# Tuning a nanobody against a RelE/ParE family toxin

The target is a bacterial RelE/ParE family toxin from a type II toxin-antitoxin system, and the binder is a nanobody. Every structure and binding effect described here is predicted by computer, not measured in a laboratory.

Target sequence: MRTFVVINENIQTQLDKDIKSALFDEEVRLLIAFWKTEIEEIGFDDYLISDLAQSLDDHRLSKDRQGERSITLNPKGGRLIYKYFKGKVTVKVIKISPDHNYS

Starting nanobody: EVQLVESGGGLVQAGGSLGLSCSASGLPVRLVANGWYRQAPGKQREFVARIRSNGKTDYADTVKGRFTISRDNAKNTVYLQMNSLKPEDTAVYYCSSLRTSGREYWGQGTLVTVSS

Folding the sequences together gives this model.
């Protein structure tokens, strides 16, 4: 099933700033682009059960972020938080956070 | 553009060891399945070892216990450590990457020659 992955401009701009500030390594850009492409090619349901999702520690969030999911971007604990809208067959990226700002 | 570049091949005595490297660009090795294959002159290419994105490894029976596949995600590089080498291990060794979508990429190969 075809899935769309949306990363709005404001989120992309913040990621660019965090990379320039060395809160992320440049390689995180490749990782996010690859993650988006794989989901769009195989669909969200197949992605969720894939080795890719497992390798990224993809899991549901709870409490204030109920209904959202997280993947781990690097050993420092950088995260991408997203939500899947089944009716629109769309993954929307909510936040890309370097863990430095929360530790 | 995806590129895989093997290195580390050469001439080694039987019983010796050799480490191969596969440097990847254009895809993150930690998110794909990566493998090593080999082809001896006049023979079909055969599977040697694979490391999946979740870290699980598989080996051909002919190399189990002697070869170890690993990766360094920070260097975006895949390795094949070959120990207790035999003349029948002589081949061109190719690294490959397989995306979940099924698209596959190959390096140019590196020659390993094991002399008796």
């Amino acid at each position: 099933m075809r899935t769309f992955v949306v990363i709005n401009e404001n989120i992309q701009t913040q990621l660019d700033k965090d990379i320039k500030s060395a809160l992320f390594d440049e390689e995180v850009r490749l990782l996010i682009a690859f993650w988006k492409t794989e989901i769009e090619e195989i669909g969200f349901d197949d992605y969720l059960i894939s080795d890719l999702a497992q390798s990224l520690d993809d899991h549901r969030l709870s409490k204030d972020r109920q209904g959202e999911r997280s993947i781990t971007l690097n050993p420092k604990g950088g995260r991408l938080i997203y939500k899947y809208f089944k009716g629109k067959v769309t993954v929307k990226v909510i936040k890309i956070s370097p863990d430095h700002n929360y530790s | 553009e995806v590129q895989l570049v093997e290195s580390g091949g050469g001439l080694v005595q039987a019983g010796g060891s050799l480490g191969l490297s596969c440097s990847a660009s254009g895809l993150p090795v930690r998110l794909v399945a990566n493998g090593w294959y080999r082809q001896a002159p006049g023979k079909q290419r055969e599977f040697v070892a694979r490391i999946r994105s979740n870290g699980k490894t598989d080996y051909a029976d002919t190399v189990k216990g002697r070869f170890t596949i690993s990766r360094d995600n920070a260097k975006n590089t895949v390795y094949l450590q070959m120990n207790s080498l035999k003349p029948e291990d002589t081949a061109v060794y190719y690294c490959s990457s397989l995306r979940t979508s099924g698209r596959e990429y190959w390096g140019q190969g590196t020659l390993v020659t094991v002399s008796s």

Residues are numbered sequentially along each chain, not by an antibody scheme.

The nanobody sits against a largely helical face of the toxin. In CDR1, Pro28 rests on target Leu30 and Phe34, Val32 on Phe34, and the binder's Leu31 on the target's Leu31, Phe34, Leu52 and Leu56. In CDR3, Arg99 lies against target Phe34 and forms salt bridges with Glu38 and Glu41. Thr100 touches target Ile42, and Ser101 hydrogen-bonds to both glutamates.

Each trial makes one substitution in the template, the best design so far, and is compared with it.

## 1. Leucine 27 to phenylalanine

With leucine 27 changed to phenylalanine, predicted binding stays where it was. The CDR1 leucine only grazes target Leu30 and Phe34, whereas the ring settles against Phe34. Binder Thr100 also gains a backbone hydrogen bond to target Glu38. These contacts bring no net benefit, and Leu27 stays.

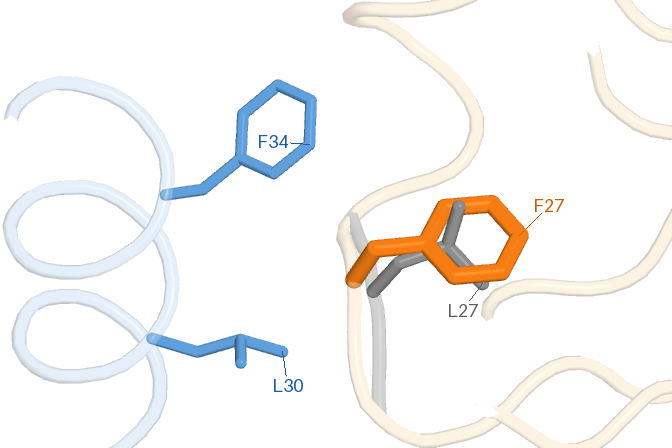
Leucine 27 to phenylalanine near target Leu30 and Phe34, with the old side chain gray, the new one orange and target residues blue. In every panel, a dashed line is a polar contact in that particular model; the text follows the consensus of the predictions, so the two can differ.

## 2. Glycine 26 to glutamine

Predicted binding strength for the glycine 26 to glutamine variant seems level with the template's. Both residues merely brush target Leu30, so this CDR1 position probably lies too near the rim for a side chain to matter much. Gly26 stays.

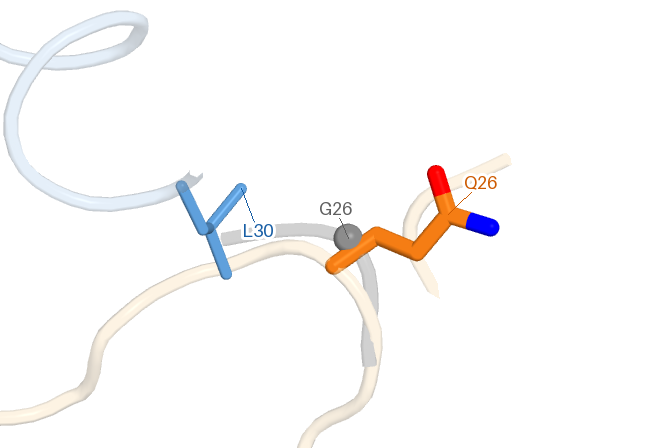
Glycine 26 to glutamine beside target Leu30.

## 3. Arginine 99 to asparagine

The computed verdict on arginine 99 to asparagine is that binding holds steady. Asparagine still lies against target Phe34 and Glu38 but cannot form the salt bridges. Binder Thr100 and Ser101 gain hydrogen bonds to Glu38, while Ser101 loses its bond to Glu41. The arginine's charge thus appears dispensable, though the template is unchanged.

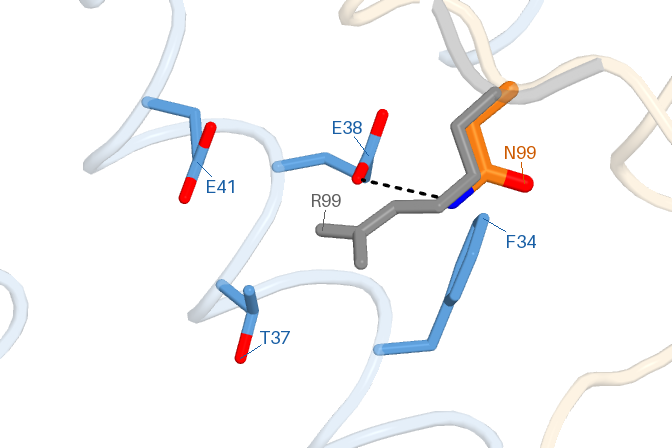
Arginine 99 to asparagine with target Phe34, Thr37, Glu38 and Glu41.

## 4. Asparagine 54 to phenylalanine

With phenylalanine replacing asparagine 54, the binder is predicted to match the template. The CDR2 asparagine skims target Asp51, Gln54 and Ser55, and the ring makes fuller contact with Asp51 and Gln54. Such polar neighbours probably offer a hydrophobic ring little reward. Asn54 stays.

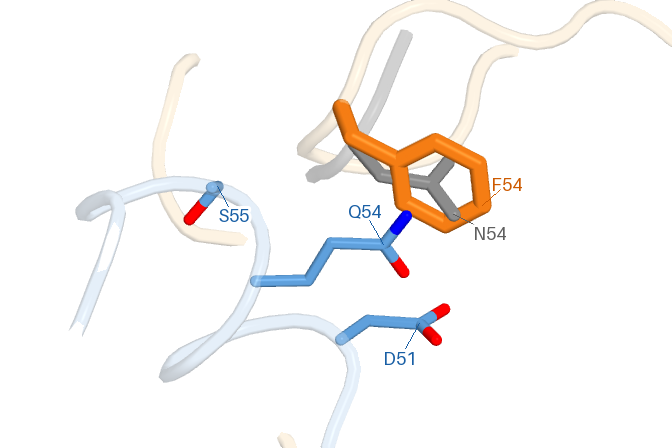
Asparagine 54 to phenylalanine near target Asp51, Gln54 and Ser55.

## 5. Arginine 99 to threonine

Following arginine 99 to threonine, the target is expected to be bound far better than by the template. Threonine keeps the contact with target Phe34 and gives up both salt bridges. Binder Thr100 and Ser101 gain hydrogen bonds to Glu38, and binder Arg103 now pairs with Glu41.

Asparagine produced the same new bonds to Glu38 without a benefit, so those alone are unlikely to be the reason. The compact, branched threonine may suit Phe34 better while leaving Arg103 room to reach the acidic patch. This variant becomes the template.

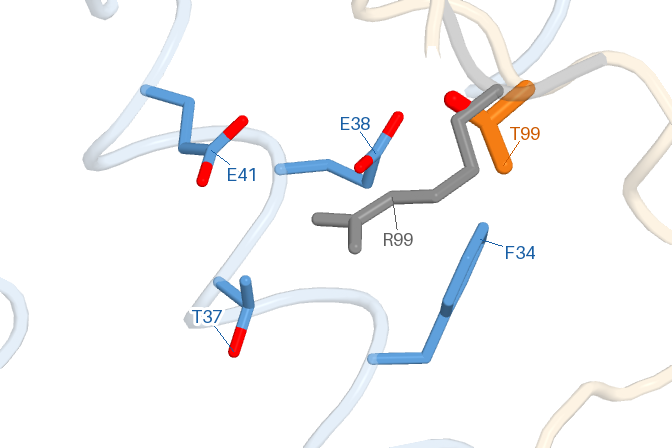
Arginine 99 to threonine with target Phe34, Thr37, Glu38 and Glu41.

## 6. Leucine 31 to phenylalanine

The binder carrying leucine 31 to phenylalanine falls far below the template in predicted binding. The ring keeps the leucine's partners, target Leu31, Phe34, Leu52 and Leu56, and adds Ser55. However, binder Arg30 loses its hydrogen bond to the backbone of target Leu73, and binder Ser53 loses its bond to Ser55. The ring probably overfills this hydrophobic patch and displaces its neighbours. Leucine stays.

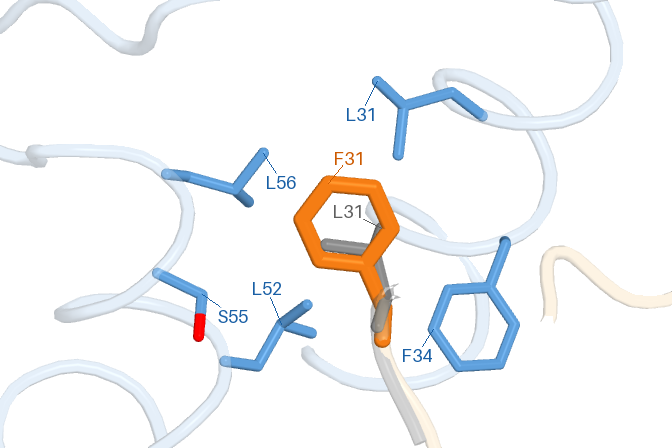
Binder leucine 31 to phenylalanine among target Leu31, Phe34, Leu52, Ser55 and Leu56.

## 7. Leucine 27 to arginine

When it comes to leucine 27 to arginine, predicted binding gets worse. Arginine lies against target Phe34, as leucine does in this template, but binder Pro28 loses its hold on Leu30 and Phe34. In CDR2, Ser53 and Asn54 gain hydrogen bonds to target Asp51 and Gln54, while the bond to Ser55 goes. A charge beside this nonpolar surface may unsettle CDR1 more than the new bonds can repay. Leu27 stays.

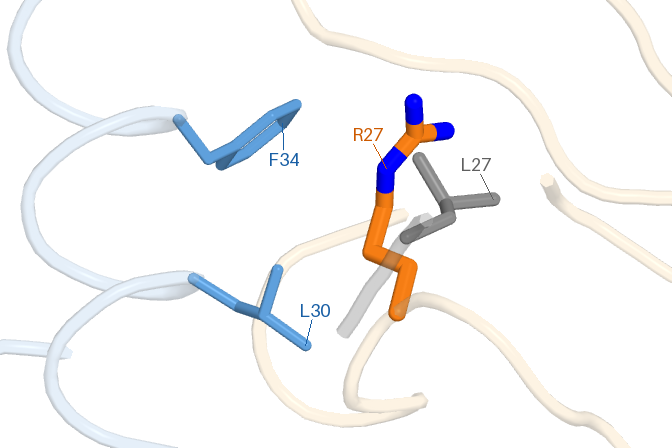
Leucine 27 to arginine near target Leu30 and Phe34.

## 8. Serine 101 to threonine

Computed binding for the serine 101 to threonine variant is far weaker than the template's. The CDR3 serine hydrogen-bonds to target Glu38 and Glu41 and sits close against the latter. The variant cannot be placed reliably on the target, so its contacts are unknown. Threonine keeps the hydroxyl, which suggests that its extra methyl group is the obstacle. Ser101 stays.

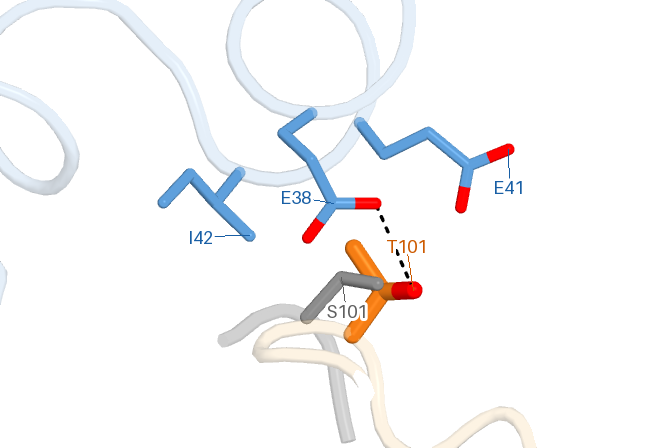
Serine 101 to threonine with target Glu38, Glu41 and Ile42.

## 9. Serine 101 to phenylalanine

For serine 101 to phenylalanine, the predicted verdict is much weaker binding. Again, no trustworthy arrangement of the complex emerges. Phenylalanine removes the hydroxyl that serves the two target glutamates and adds considerable bulk, consistent with a tight, polar site. Serine is retained.

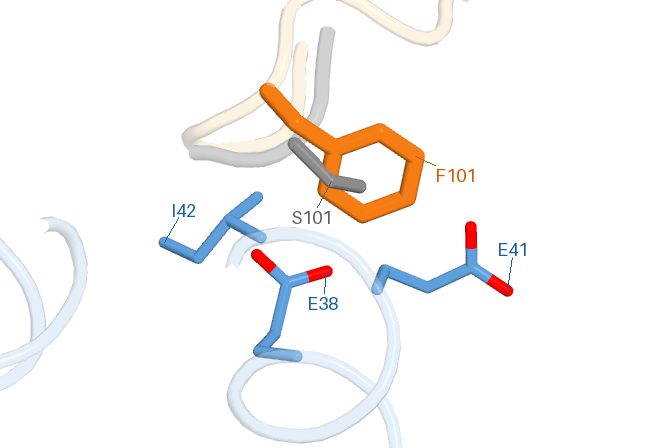
Serine 101 to phenylalanine with target Glu38, Glu41 and Ile42.

## 10. Proline 28 to valine

With valine in place of proline 28, the modelled binder appears to bind about as well as the template. Proline rests on target Leu30 and Phe34, and valine shifts to Glu27 and Leu30, while binder Leu27 also leaves Phe34. The proline ring seems inessential, but this exchange of contacts gains nothing, so Pro28 remains.

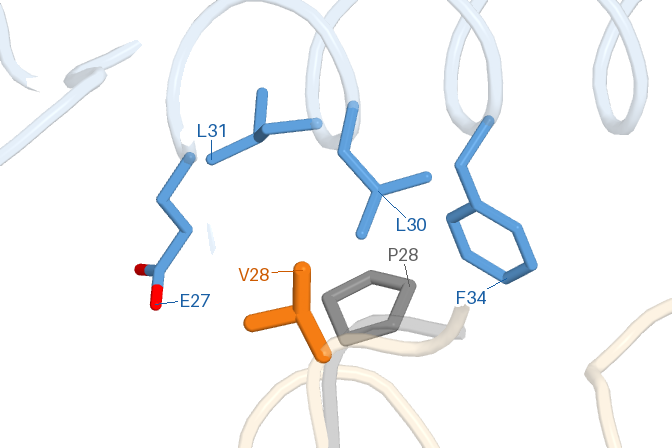
Proline 28 to valine with target Glu27, Leu30, Leu31 and Phe34.

## 11. Proline 28 to phenylalanine

After proline 28 to phenylalanine, the target is predicted to be bound better than by the template. The ring covers target Glu27 and Leu30, as valine did, and also reaches target Leu31. Binder Thr100 gains contact with Ile42, although positions 27, 28 and 32 all let go of Phe34. The longer hydrophobic reach along the helix plausibly explains the gain. Phe28 joins Thr99 in the template.

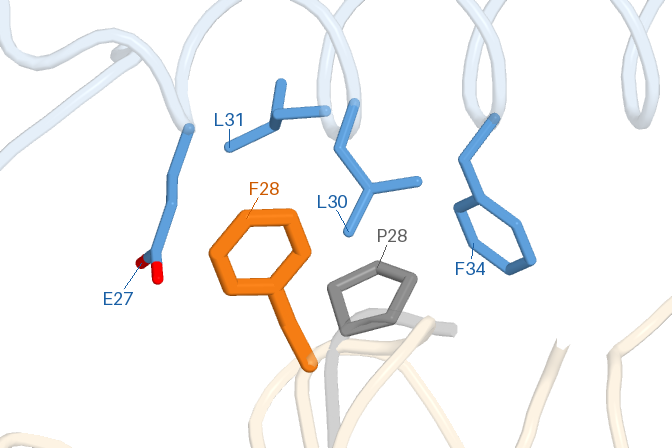
Proline 28 to phenylalanine with target Glu27, Leu30, Leu31 and Phe34.

## 12. Threonine 99 to arginine

The variant taking threonine 99 back to arginine greatly underperforms the template in predicted binding. Arginine keeps the contact with target Phe34 and restores a salt bridge to Glu38, but binder Ser101 loses a hydrogen bond to that glutamate. As trial 5 suggests, the long side chain may compete with the rest of CDR3 for Glu38. Thr99 stays.

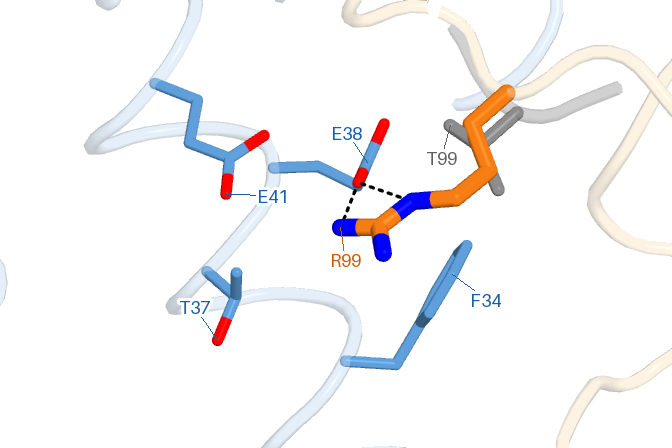
Threonine 99 to arginine with target Phe34, Thr37, Glu38 and Glu41.

## 13. Threonine 100 to valine

With threonine 100 changed to valine, predicted binding gets better. The backbone hydrogen bond to target Glu38 survives, and the side chain trades Ile42 for Glu38, Ser50 and Leu52. Binder Thr99 also gains a hydrogen bond to Glu38. Valine has nearly threonine's shape, with a methyl in place of the hydroxyl, so it probably buries more comfortably beside Leu52. Val100 enters the template.

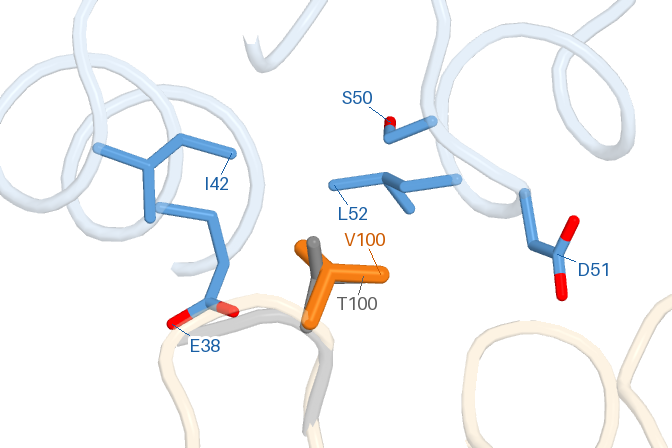
Threonine 100 to valine among target Glu38, Ile42, Ser50, Asp51 and Leu52.

## 14. Valine 100 to histidine

Binding strength for the valine 100 to histidine variant is computed to be far lower than the template's. Histidine keeps the backbone bond to target Glu38, but its ring lies against Asp51 and Leu52, leaving Glu38 and Ser50. Binder Val32 and Asn54 pick up contacts, while Thr99 loses its bond to Glu38 and Arg30 its bond to target Leu73. A larger, polar ring seems to fit poorly here. Val100 stays.

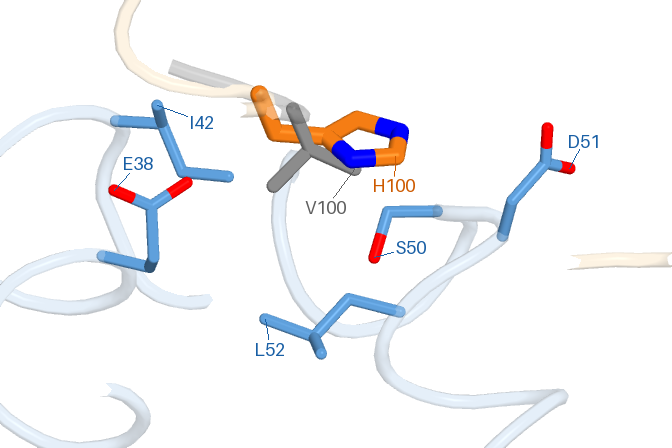
Valine 100 to histidine among target Glu38, Ile42, Ser50, Asp51 and Leu52.

## 15. Serine 101 to threonine

On the current template, the verdict for serine 101 to threonine is sharply worsened predicted binding. Serine here bonds to target Glu38 through both backbone and side chain and rests against Glu41. As in trial 8, the variant has no dependable placement, suggesting that Phe28 and Val100 have made no room for the methyl group. Ser101 stays.

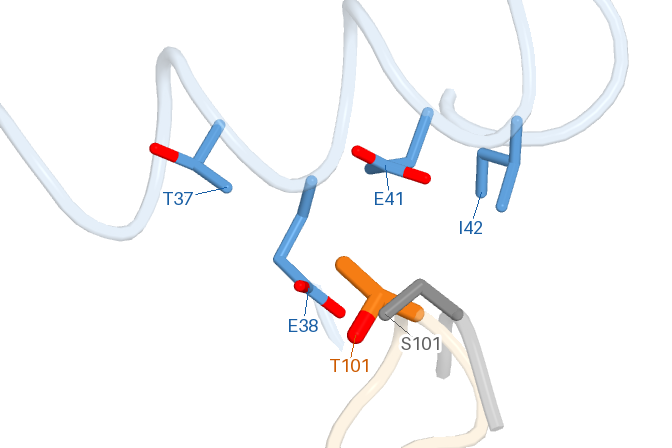
Serine 101 to threonine, laid onto the earlier design's pose, with target Thr37, Glu38, Glu41 and Ile42.

## 16. Phenylalanine 28 to isoleucine

With isoleucine replacing phenylalanine 28, the binder is expected to match the template. Isoleucine reaches the same target residues, Glu27, Leu30 and Leu31, and binder Val32 regains contact with Phe34. Hydrophobic reach therefore seems to matter more than aromaticity. Phe28 is kept.

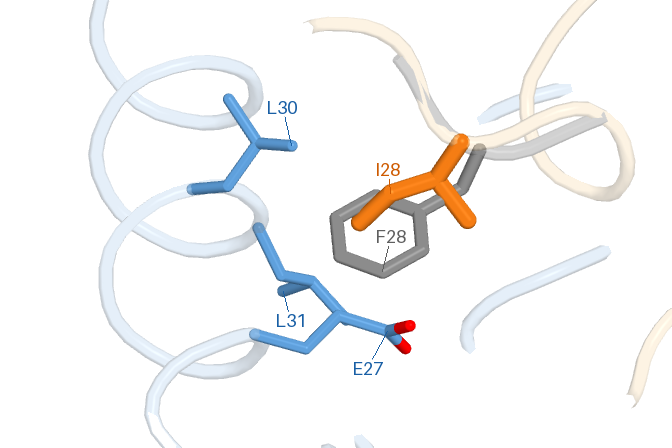
Phenylalanine 28 to isoleucine against target Glu27, Leu30 and Leu31.

## 17. Valine 32 to isoleucine

Following valine 32 to isoleucine, the target is predicted to be bound far more weakly than by the template. This CDR1 valine makes only glancing contact with target Phe34, yet the variant finds no credible pose. The contacts do not explain this, though the extra carbon might disturb the binder's own loop packing. Val32 stays.

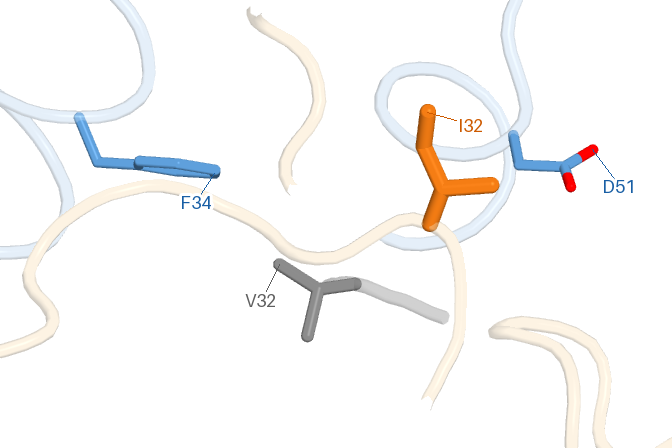
Valine 32 to isoleucine, laid onto the earlier design's pose, with target Phe34 and Asp51.

## The best design and what this target wants

The best design carries three substitutions: proline 28 to phenylalanine, arginine 99 to threonine and threonine 100 to valine. Its interface is modelled with confidence, and its predicted binding is far better than the starting nanobody's.

Final sequence: EVQLVESGGGLVQAGGSLGLSCSASGLFVRLVANGWYRQAPGKQREFVARIRSNGKTDYADTVKGRFTISRDNAKNTVYLQMNSLKPEDTAVYYCSSLTVSGREYWGQGTLVTVSS

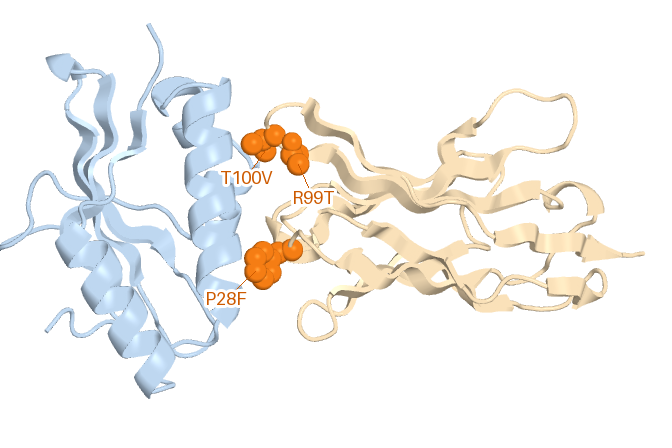
The whole final complex, with the target pale blue, the binder pale orange and side chains that differ from the start as orange spheres.

On the target's hydrophobic surface, the predictions favor well-fitted nonpolar side chains from CDR1. Binder position 28 does best with phenylalanine or isoleucine, which reach target Leu31 as well as Glu27 and Leu30. Position 31 prefers leucine to phenylalanine against target Leu31, Phe34, Leu52 and Leu56. Hydrogen bonds from binder Arg30 to the target Leu73 backbone and from binder Ser53 to target Ser55 flank this patch, though neither binder residue was varied.

Around target Glu38 and Glu41, the predictions favor compact CDR3 residues: threonine at 99, valine at 100 and serine at 101. All three hydrogen-bond to Glu38, valine through its backbone while its side chain meets Ser50 and Leu52. Binder Arg103 supplies the salt bridges to both glutamates.

The predictions argue against arginine at binder positions 27 and 99, and against extra bulk at 31, 32, 100 and 101, where even one added carbon can be costly. Larger side chains at 26 and 54, and phenylalanine at 27, make little computed difference.